The target is TusD, a subunit of a sulfurtransferase complex from Gammaproteobacteria. Its site consists of a strand available for pairing and the helices and loops beside it.

Target sequence: MPARTDTALKAAFHITAGPTERQALHSAWCFASALLQAGHSINRIFLQGDAVFLAAKPDPASPTRNENANQWEQLIAAWSLPATVCIGSAEQRALGDAHLRHGWSTGGLGDWVMACTEADRILQFTGER

Starting minibinder, 63 residues: QEIEEREIIFRDSDGSEYRFEIIEETDDKKKKKFITVTPTNPDTDKPMTDQIIQFLLSLFLSN

Folding the sequences together gives this model.
């Protein structure tokens, strides 16, 4: 394995695991954190499908919090990560812009394709089969 | 393009299991690598261990 002072790699993260798939969401967070600590970069975090709820503000009427969503919001802010919610997936789930946590914005699959084109590594974290 | 699929089972000191299906896709020119990570056991509260993280880092770095 090359030493951490070798060439930094650029990673794009595609997350499709839903909010109840805590292991997949936490695994993605842990790995993203480790990459950043090791000196690599992340050019896009892209949420598609049920994963779009990771970007949703907590519902005060349902105080059970998604700990993964809090962790991701903090990581995005700390590293200024580009963080995108698939607009089609959000619309299908009635998730509007006003419901998004700080750091998340909507975008299309074109944003994901561009991130893949620029990335050295593409990481996909999916829900349980 | 080469595709490798494997299942990684990690058992920590208290007997808890973490299971992942990992699909690794490498471009023939070795310009890009795709890594797909899917948990294959029921939902668990246990945090990801350093050993699993180091394994994923080794896949991430290798080419």
């Amino acid at each position: 394995m090359p030493a951490r002072t070798d060439t930094a790699l650029k990673a794009a993260f595609h997350i499709t695991a839903g909010p109840t798939e805590r292991q997949a969401l936490h695994s993605a967070w842990c790995f993203a954190s480790a990459l950043l600590q090791a000196g690599h970069s992340i050019n896009r975090i892209f949420l598609q499908g049920d994963a779009v709820f990771l970007a949703a503000k907590p519902d005060p009427a349902s105080p059970t919090r998604n700990e993964n969503a809090n962790q991701w919001e903090q990581l995005i802010a700390a590293w200024s990560l580009p963080a995108t919610v698939c607009i089609g997936s959000a619309e299908q789930r009635a998730l509007g812009d006003a419901h998004l946590r700080h750091g998340w914005s909507t975008g299309g699959l074109g944003d994901w394709v561009m991130a893949c084109t620029e990335a050295d590594r593409i990481l996909q974290f999916t829900g349980e089969r | 393009q080469e595709i490798e699929e494997r299942e990684i089972i990690f058992r920590d000191s208290d007997g808890s299991e973490y299971r992942f299906e990992i699909i690794e896709e490498t471009d023939d020119k070795k310009k890009k690598k795709f890594i797909t990570v899917t948990p294959t056991n029921p939902d668990t509260d246990k945090p990801m261990t350093d050993q699993i993280i180091q394994f994923l880092l080794s896949l991430f770095l290798s080419n």

The binder's third strand pairs with target D120 to T126, the following loop meets target R22, Q23 and S27, and its helix lies against target F31 and L35. All structures and changes in binding here are computed, not measured. Each candidate mutates the template, the best binder so far, and its mutations carry forward only if it becomes the new template.

## Candidate 1

What happens when E21G, in the second strand, joins L56F, L57I and F60R in the helix?

Prediction: The modelled interaction gets much weaker. In the template, L56 and L57 rest on target F31, while F60 fills a largely hydrophobic pocket bordered by target R121. Arginine plausibly suits that pocket poorly, but the candidate cannot be placed reliably, and no single mutation can be blamed.

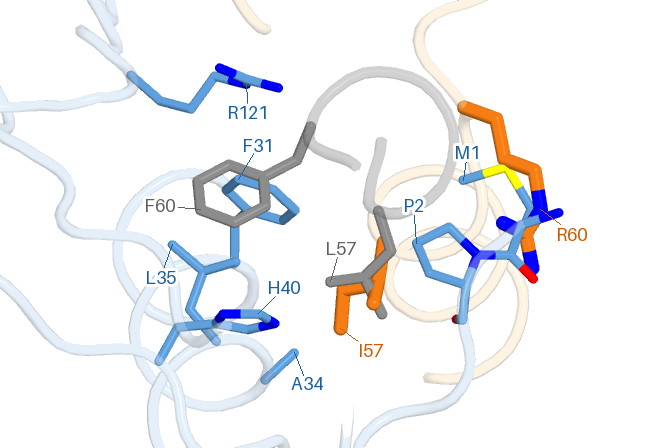
F60R and L57I, overlaid on the earlier pose near target F31, L35 and R121, with old side chains gray, new ones orange and target residues blue. Here and below, any dashes link polar atoms that lie close in one sampled model; the text goes by what most predictions agree on, which may be fewer bonds.

## Candidate 2

How does the binder fare with added positive charge from F34R, D45K, I53R and L57R?

Prediction: Predicted binding is essentially unchanged. Binder R34 lies against target I122 as phenylalanine did, probably using its hydrocarbon stem. Position 45 loses its salt bridge to target R22, and R53 and R57 only graze target F31, with no evident net cost.

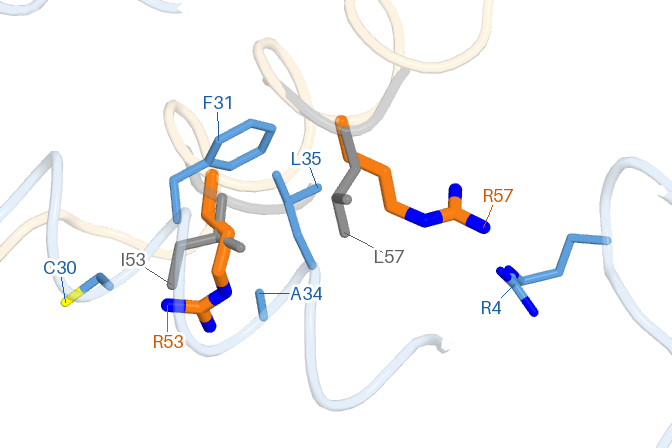
L57R and I53R beside target C30, F31, A34 and L35.

## Candidate 3

Does the loop mutation N41T make a difference?

Prediction: It is predicted to be tolerated, without gain. Asparagine and threonine are both small and polar, and each only brushes target Q23 and E128.

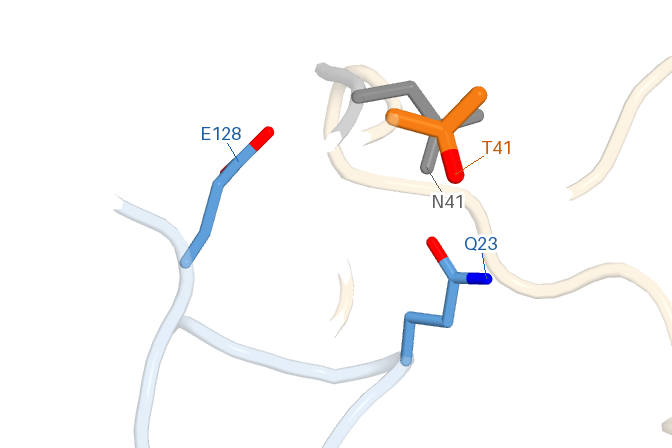
N41T near target Q23 and E128.

## Candidate 4

What follows from removing a helix side chain with F60G?

Prediction: This is expected to reduce affinity. The F60 ring touches target L9, A11, F31, L35, H40, R121 and L123, whereas glycine keeps only the backbone hydrogen bond to R121. Binder L57 and L61 pick up nearby contacts, apparently too little to make up for the vacated pocket. Glycine may also loosen the helix.

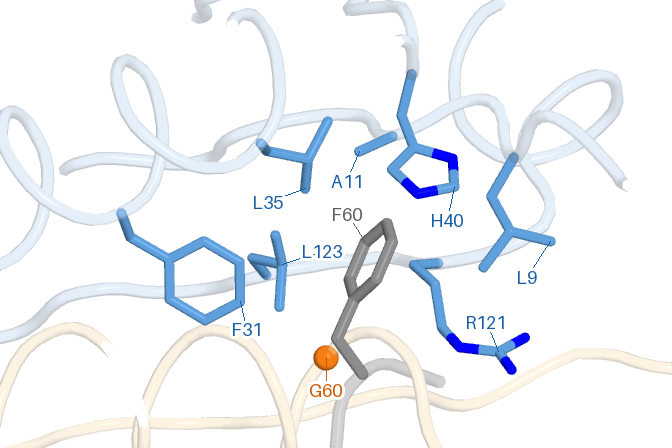
F60G among target L9, F31, L35, H40 and L123.

## Candidate 5

How do F34Y and I35L, both in the third strand, compare with the template?

Prediction: They come out about level. Binder Y34 still leans on target I122, and binder L35 keeps both the contact with target L123 and the backbone bonds to target I122 and Q124. Similar side chains seem to do the same jobs here.

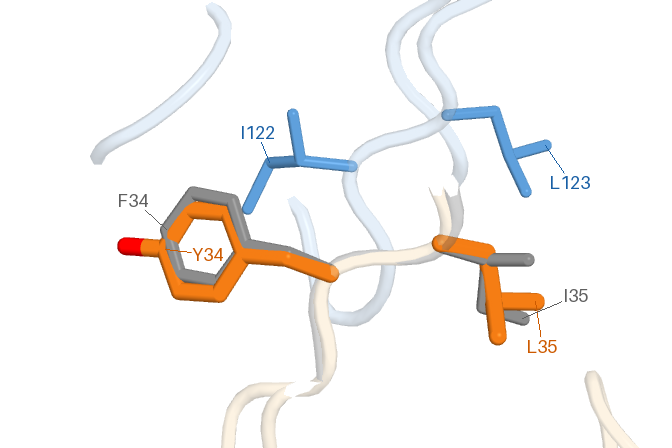
I35L and F34Y against target I122 and L123.

## Candidate 6

What is the effect of I8V in the first strand together with N41S in the loop?

Prediction: Predicted binding is improved, and this becomes the template. The contacts do not explain why: position 8 has no lasting contact with the target, and S41, like asparagine, only skims target Q23 and E128. Neither mutation can be credited alone.

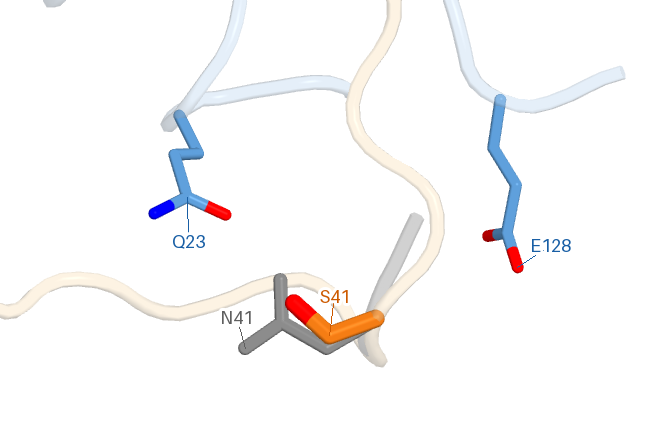
N41S near target Q23 and E128.

## Candidate 7

Where do T44G in the loop and F60L in the helix leave the design?

Prediction: It comes out far behind. G44 gives up threonine's packing against target Q23. L60 still meets target F31, L35, R121 and L123, but no longer reaches L9, A11 or H40. A looser loop and a less filled pocket could both contribute.

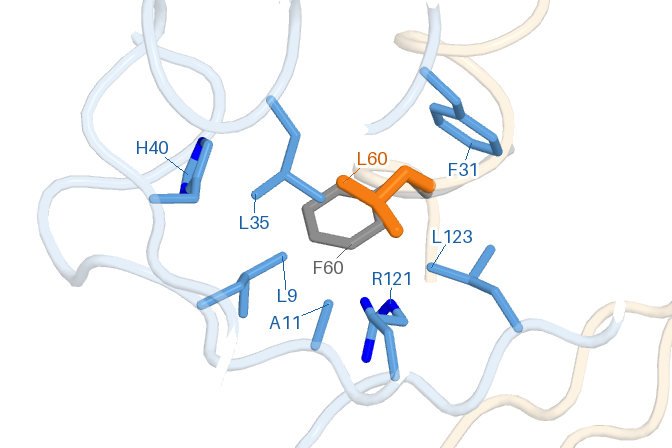
F60L among target L9, A11, F31, L35 and H40.

## Candidate 8

What does K33I do in the third strand?

Prediction: It is expected to enhance affinity, and I33 joins V8 and S41 in the template. Lysine holds a positive charge close to target R121. Isoleucine keeps the packing on that arginine and the backbone bonds to target D120 and I122, so relief of repulsion is a likely reason. Binder S16 and Y18 also gain hydrogen bonds to target Q23.

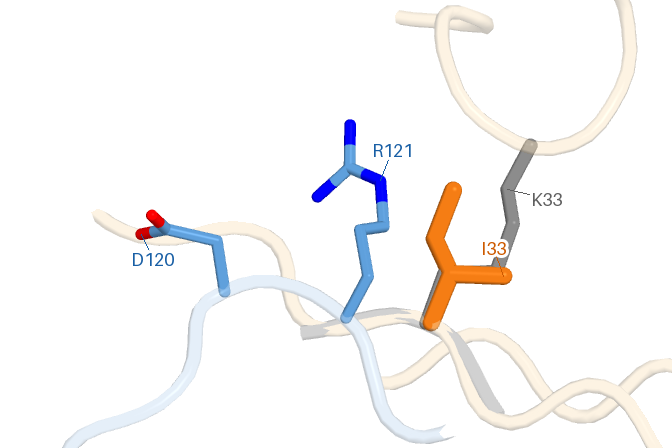
K33I beside target D120 and R121.

## Candidate 9

How does the interface respond to Y18R and I35A in the strands, with D43H and M48E in the loop?

Prediction: Predicted binding is sharply reduced. R18 loses tyrosine's hydrogen bonds to target Q23 and S27, A35 no longer reaches target L123, and H43 loses the salt bridge to target R22. E48 adds a hydrogen bond to target S27, but the combined losses appear to outweigh it.

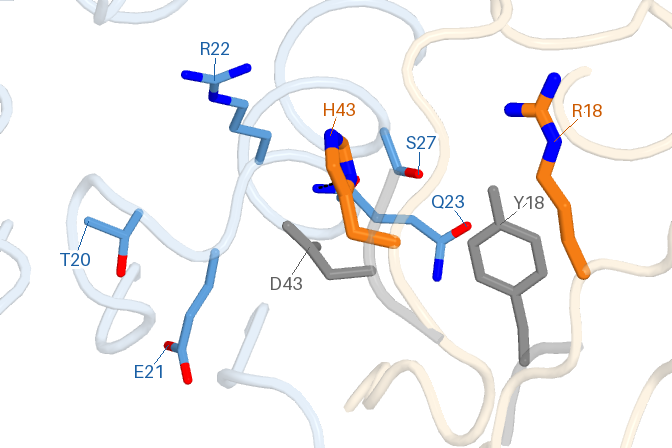
D43H and Y18R near target E21, R22, Q23 and S27.

## Candidate 10

Do S41G in the loop and L61E in the helix shift the balance?

Prediction: The modelled interaction stays about as strong. G41, like serine, hardly meets the target. E61 gains a backbone hydrogen bond to target R121 as binder F60 loses one, perhaps an even trade.

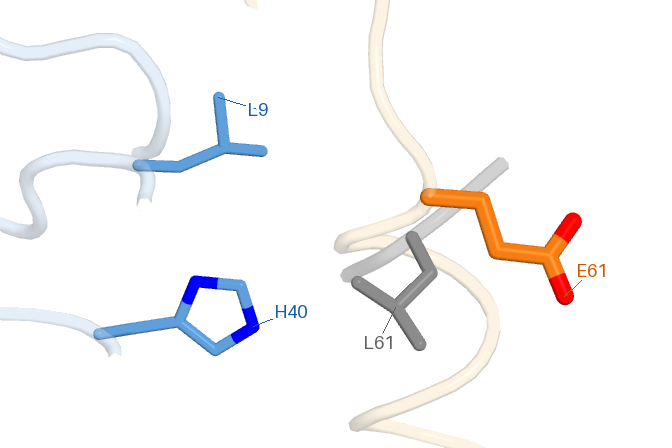
L61E near target L9 and H40.

## Candidate 11

What if L61E is paired instead with the strand mutation T36I?

Prediction: The pair is predicted to be tolerated, with no advantage. I36 makes only glancing contact with target Q124, where threonine sat snugly, and E61 scarcely reaches target R121. New packing by binder I53 and L57 on target A34 and L35 may compensate.

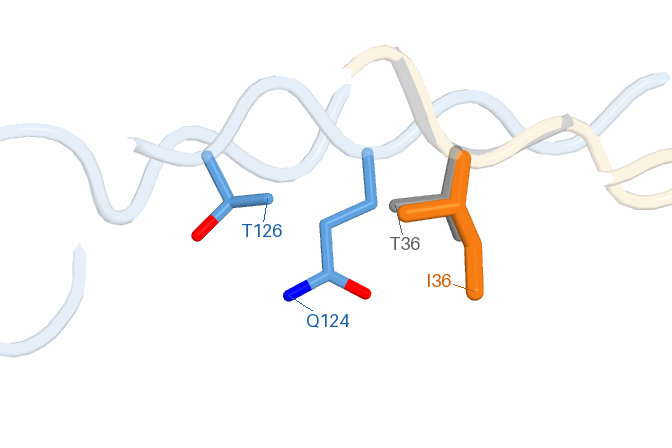
T36I beside target Q124 and T126.

## Candidate 12

What comes of the strand mutations Y18R and F34H?

Prediction: The modelled interaction gets weaker. H34 keeps contact with target I122 and adds a hydrogen bond to target Q124, but R18 again forfeits the bonds to target Q23 and S27. Losing tyrosine is the likelier cause, although it is not tested alone.

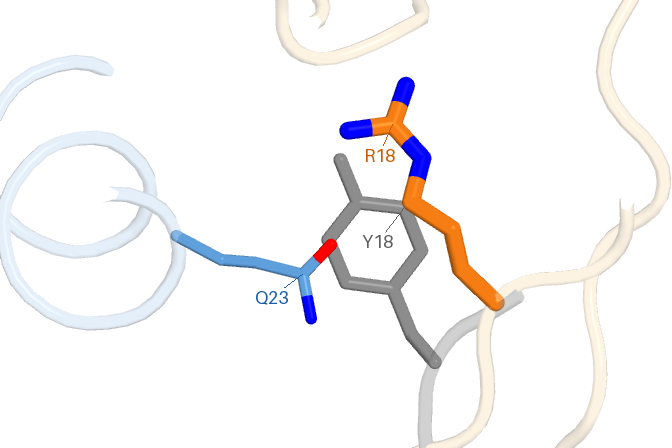
Y18R near target Q23, with the old binder overlaid on the new pose.

## Candidate 13

How does the loop take P47K?

Prediction: The mutation is predicted to be damaging. Proline rests against target H26, while lysine finds no stable partner. The loop's contacts rearrange, and binder Y18 loses its hydrogen bond to target S27, suggesting an effect that spreads beyond one side chain.

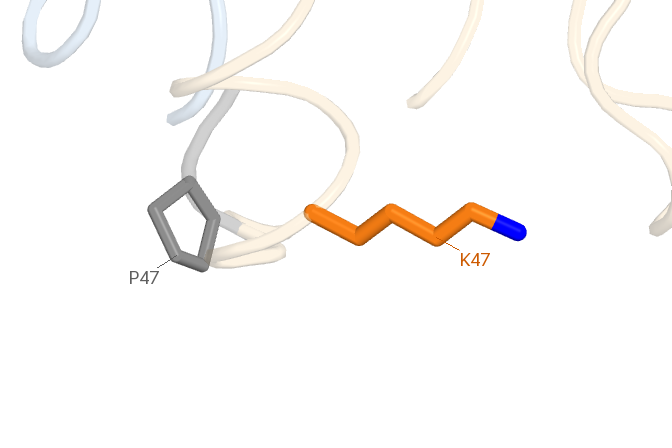
P47K, with the old binder overlaid on the new pose and no target residue close enough to draw.

## Candidate 14

What results from Y18Q, I33W and F34Y in the strands, plus M48H in the loop?

Prediction: The candidate falls far behind in the prediction. W33 loses the packing on target R121 and the backbone bond to target D120, and Y34 leaves target I122. Since Y34 keeps that contact in candidate 5, the bulky tryptophan may be disturbing the strand. Q18 still bonds to target Q23 but not S27, which bonds to binder H48 instead.

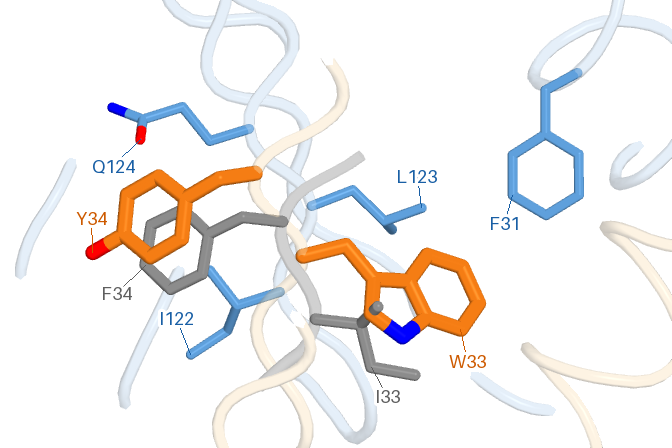
I33W and F34Y near target F31, I122, L123 and Q124, with the old binder overlaid on the new pose.

## Candidate 15

How do I35R and T36K in the third strand combine with K46E and P47L in the loop?

Prediction: They are expected to reduce affinity greatly. The binder shifts: R35 loses the contact with target L123 and the backbone bonds to target I122 and Q124, and K36 now pairs with Q124. Neither E46 nor L47 holds on to the target. A charge at a hydrophobic position plausibly pushes the strand out of register.

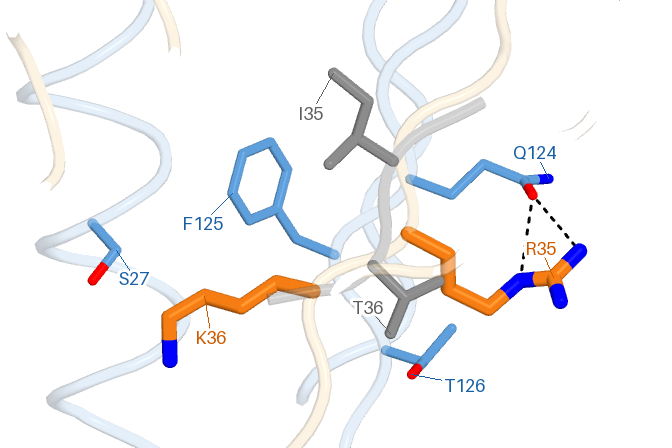
T36K and I35R near target S27, Q124, F125 and T126, with the old binder overlaid on the new pose.

## Candidate 16

What does the helix mutation L57M do by itself?

Prediction: Predicted binding is about the same. The longer, more flexible methionine keeps leucine's contact with target F31 and extends to target A34 and L35, yet the wider contact brings no clear gain.

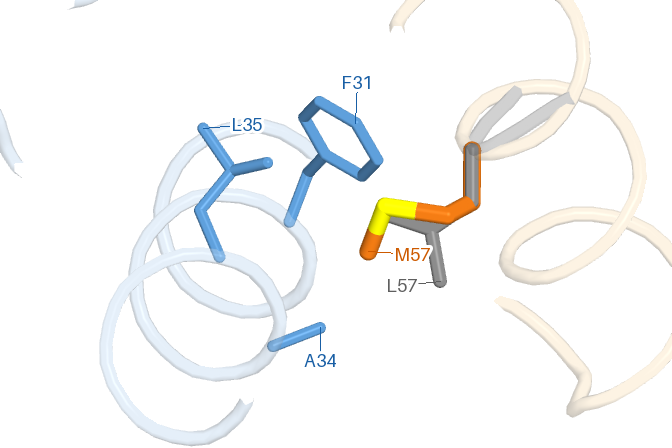
L57M against target F31, A34 and L35.

## Candidate 17

What happens when L57M comes with F60V in the helix and D45G and P47G in the loop?

Prediction: The combination comes out ahead and becomes the template. Both glycines form backbone hydrogen bonds to target H26, and binder T44 bonds to target Q23, although the salt bridges to target R22 disappear. V60 retains only target F31 and R121 from the pocket, while M57 covers target F31, A34 and L35. Glycine may let the loop settle closer while methionine offsets the smaller valine, but no mutation earns the credit alone.

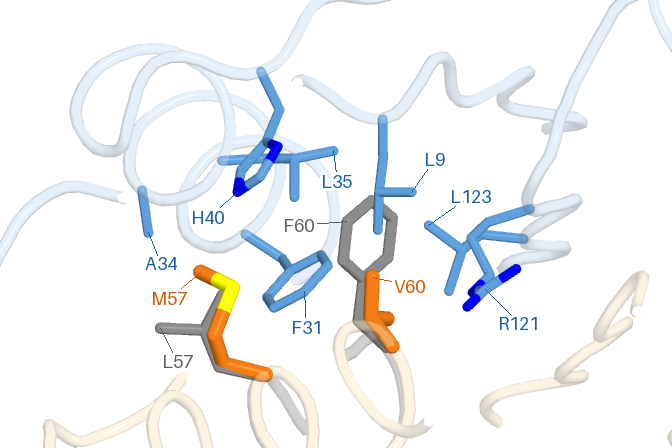
F60V and L57M among target F31, A34, L35 and R121.

## What TusD wants from a binder

Candidate 17 is the best design overall, with predicted binding far better than at the start. It carries I8V, K33I, N41S, D45G, P47G, L57M and F60V.

Final sequence: QEIEEREVIFRDSDGSEYRFEIIEETDDKKKKIFITVTPTSPDTGKGMTDQIIQFLMSLVLSN

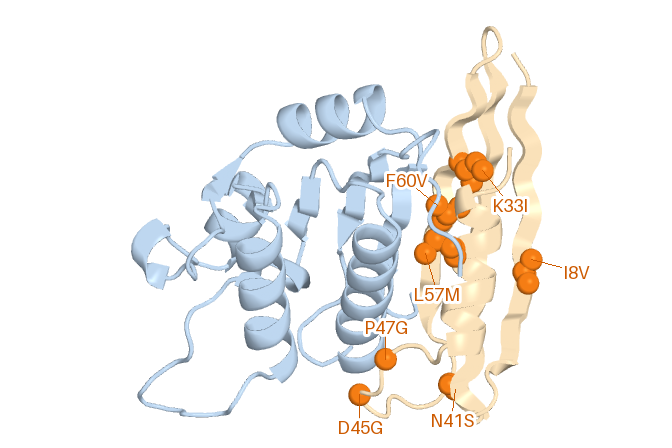
The final complex, with the target pale blue, the binder pale orange and side chains that differ from the start as orange spheres.

The predictions favor a binder strand paired with target D120 to T126 through positions 33, 35 and 37, with medium-sized hydrophobic side chains against target R121, L123 and F125. Isoleucine in place of lysine at 33 is the one isolated gain. Binder positions 34 and 36 appear more permissive, whereas candidates with tryptophan at 33, or alanine or arginine at 35, fall far behind, always alongside other mutations.

Around target Q23, H26 and S27, the predictions favor hydrogen bonds from binder Y18, D43, T44 and the loop backbone. Glycines at 45 and 47 suit the final combination, while lysine at 47 and probably arginine at 18 are best avoided.

Against target F31, A34 and L35, the favored helix has hydrophobic side chains at binder positions 56, 57 and 60, though 57 also tolerates arginine in one combination. Shrinking position 60 calls for care: glycine alone reduces predicted binding, and valine is favored only as tested, together with M57 and the altered loop.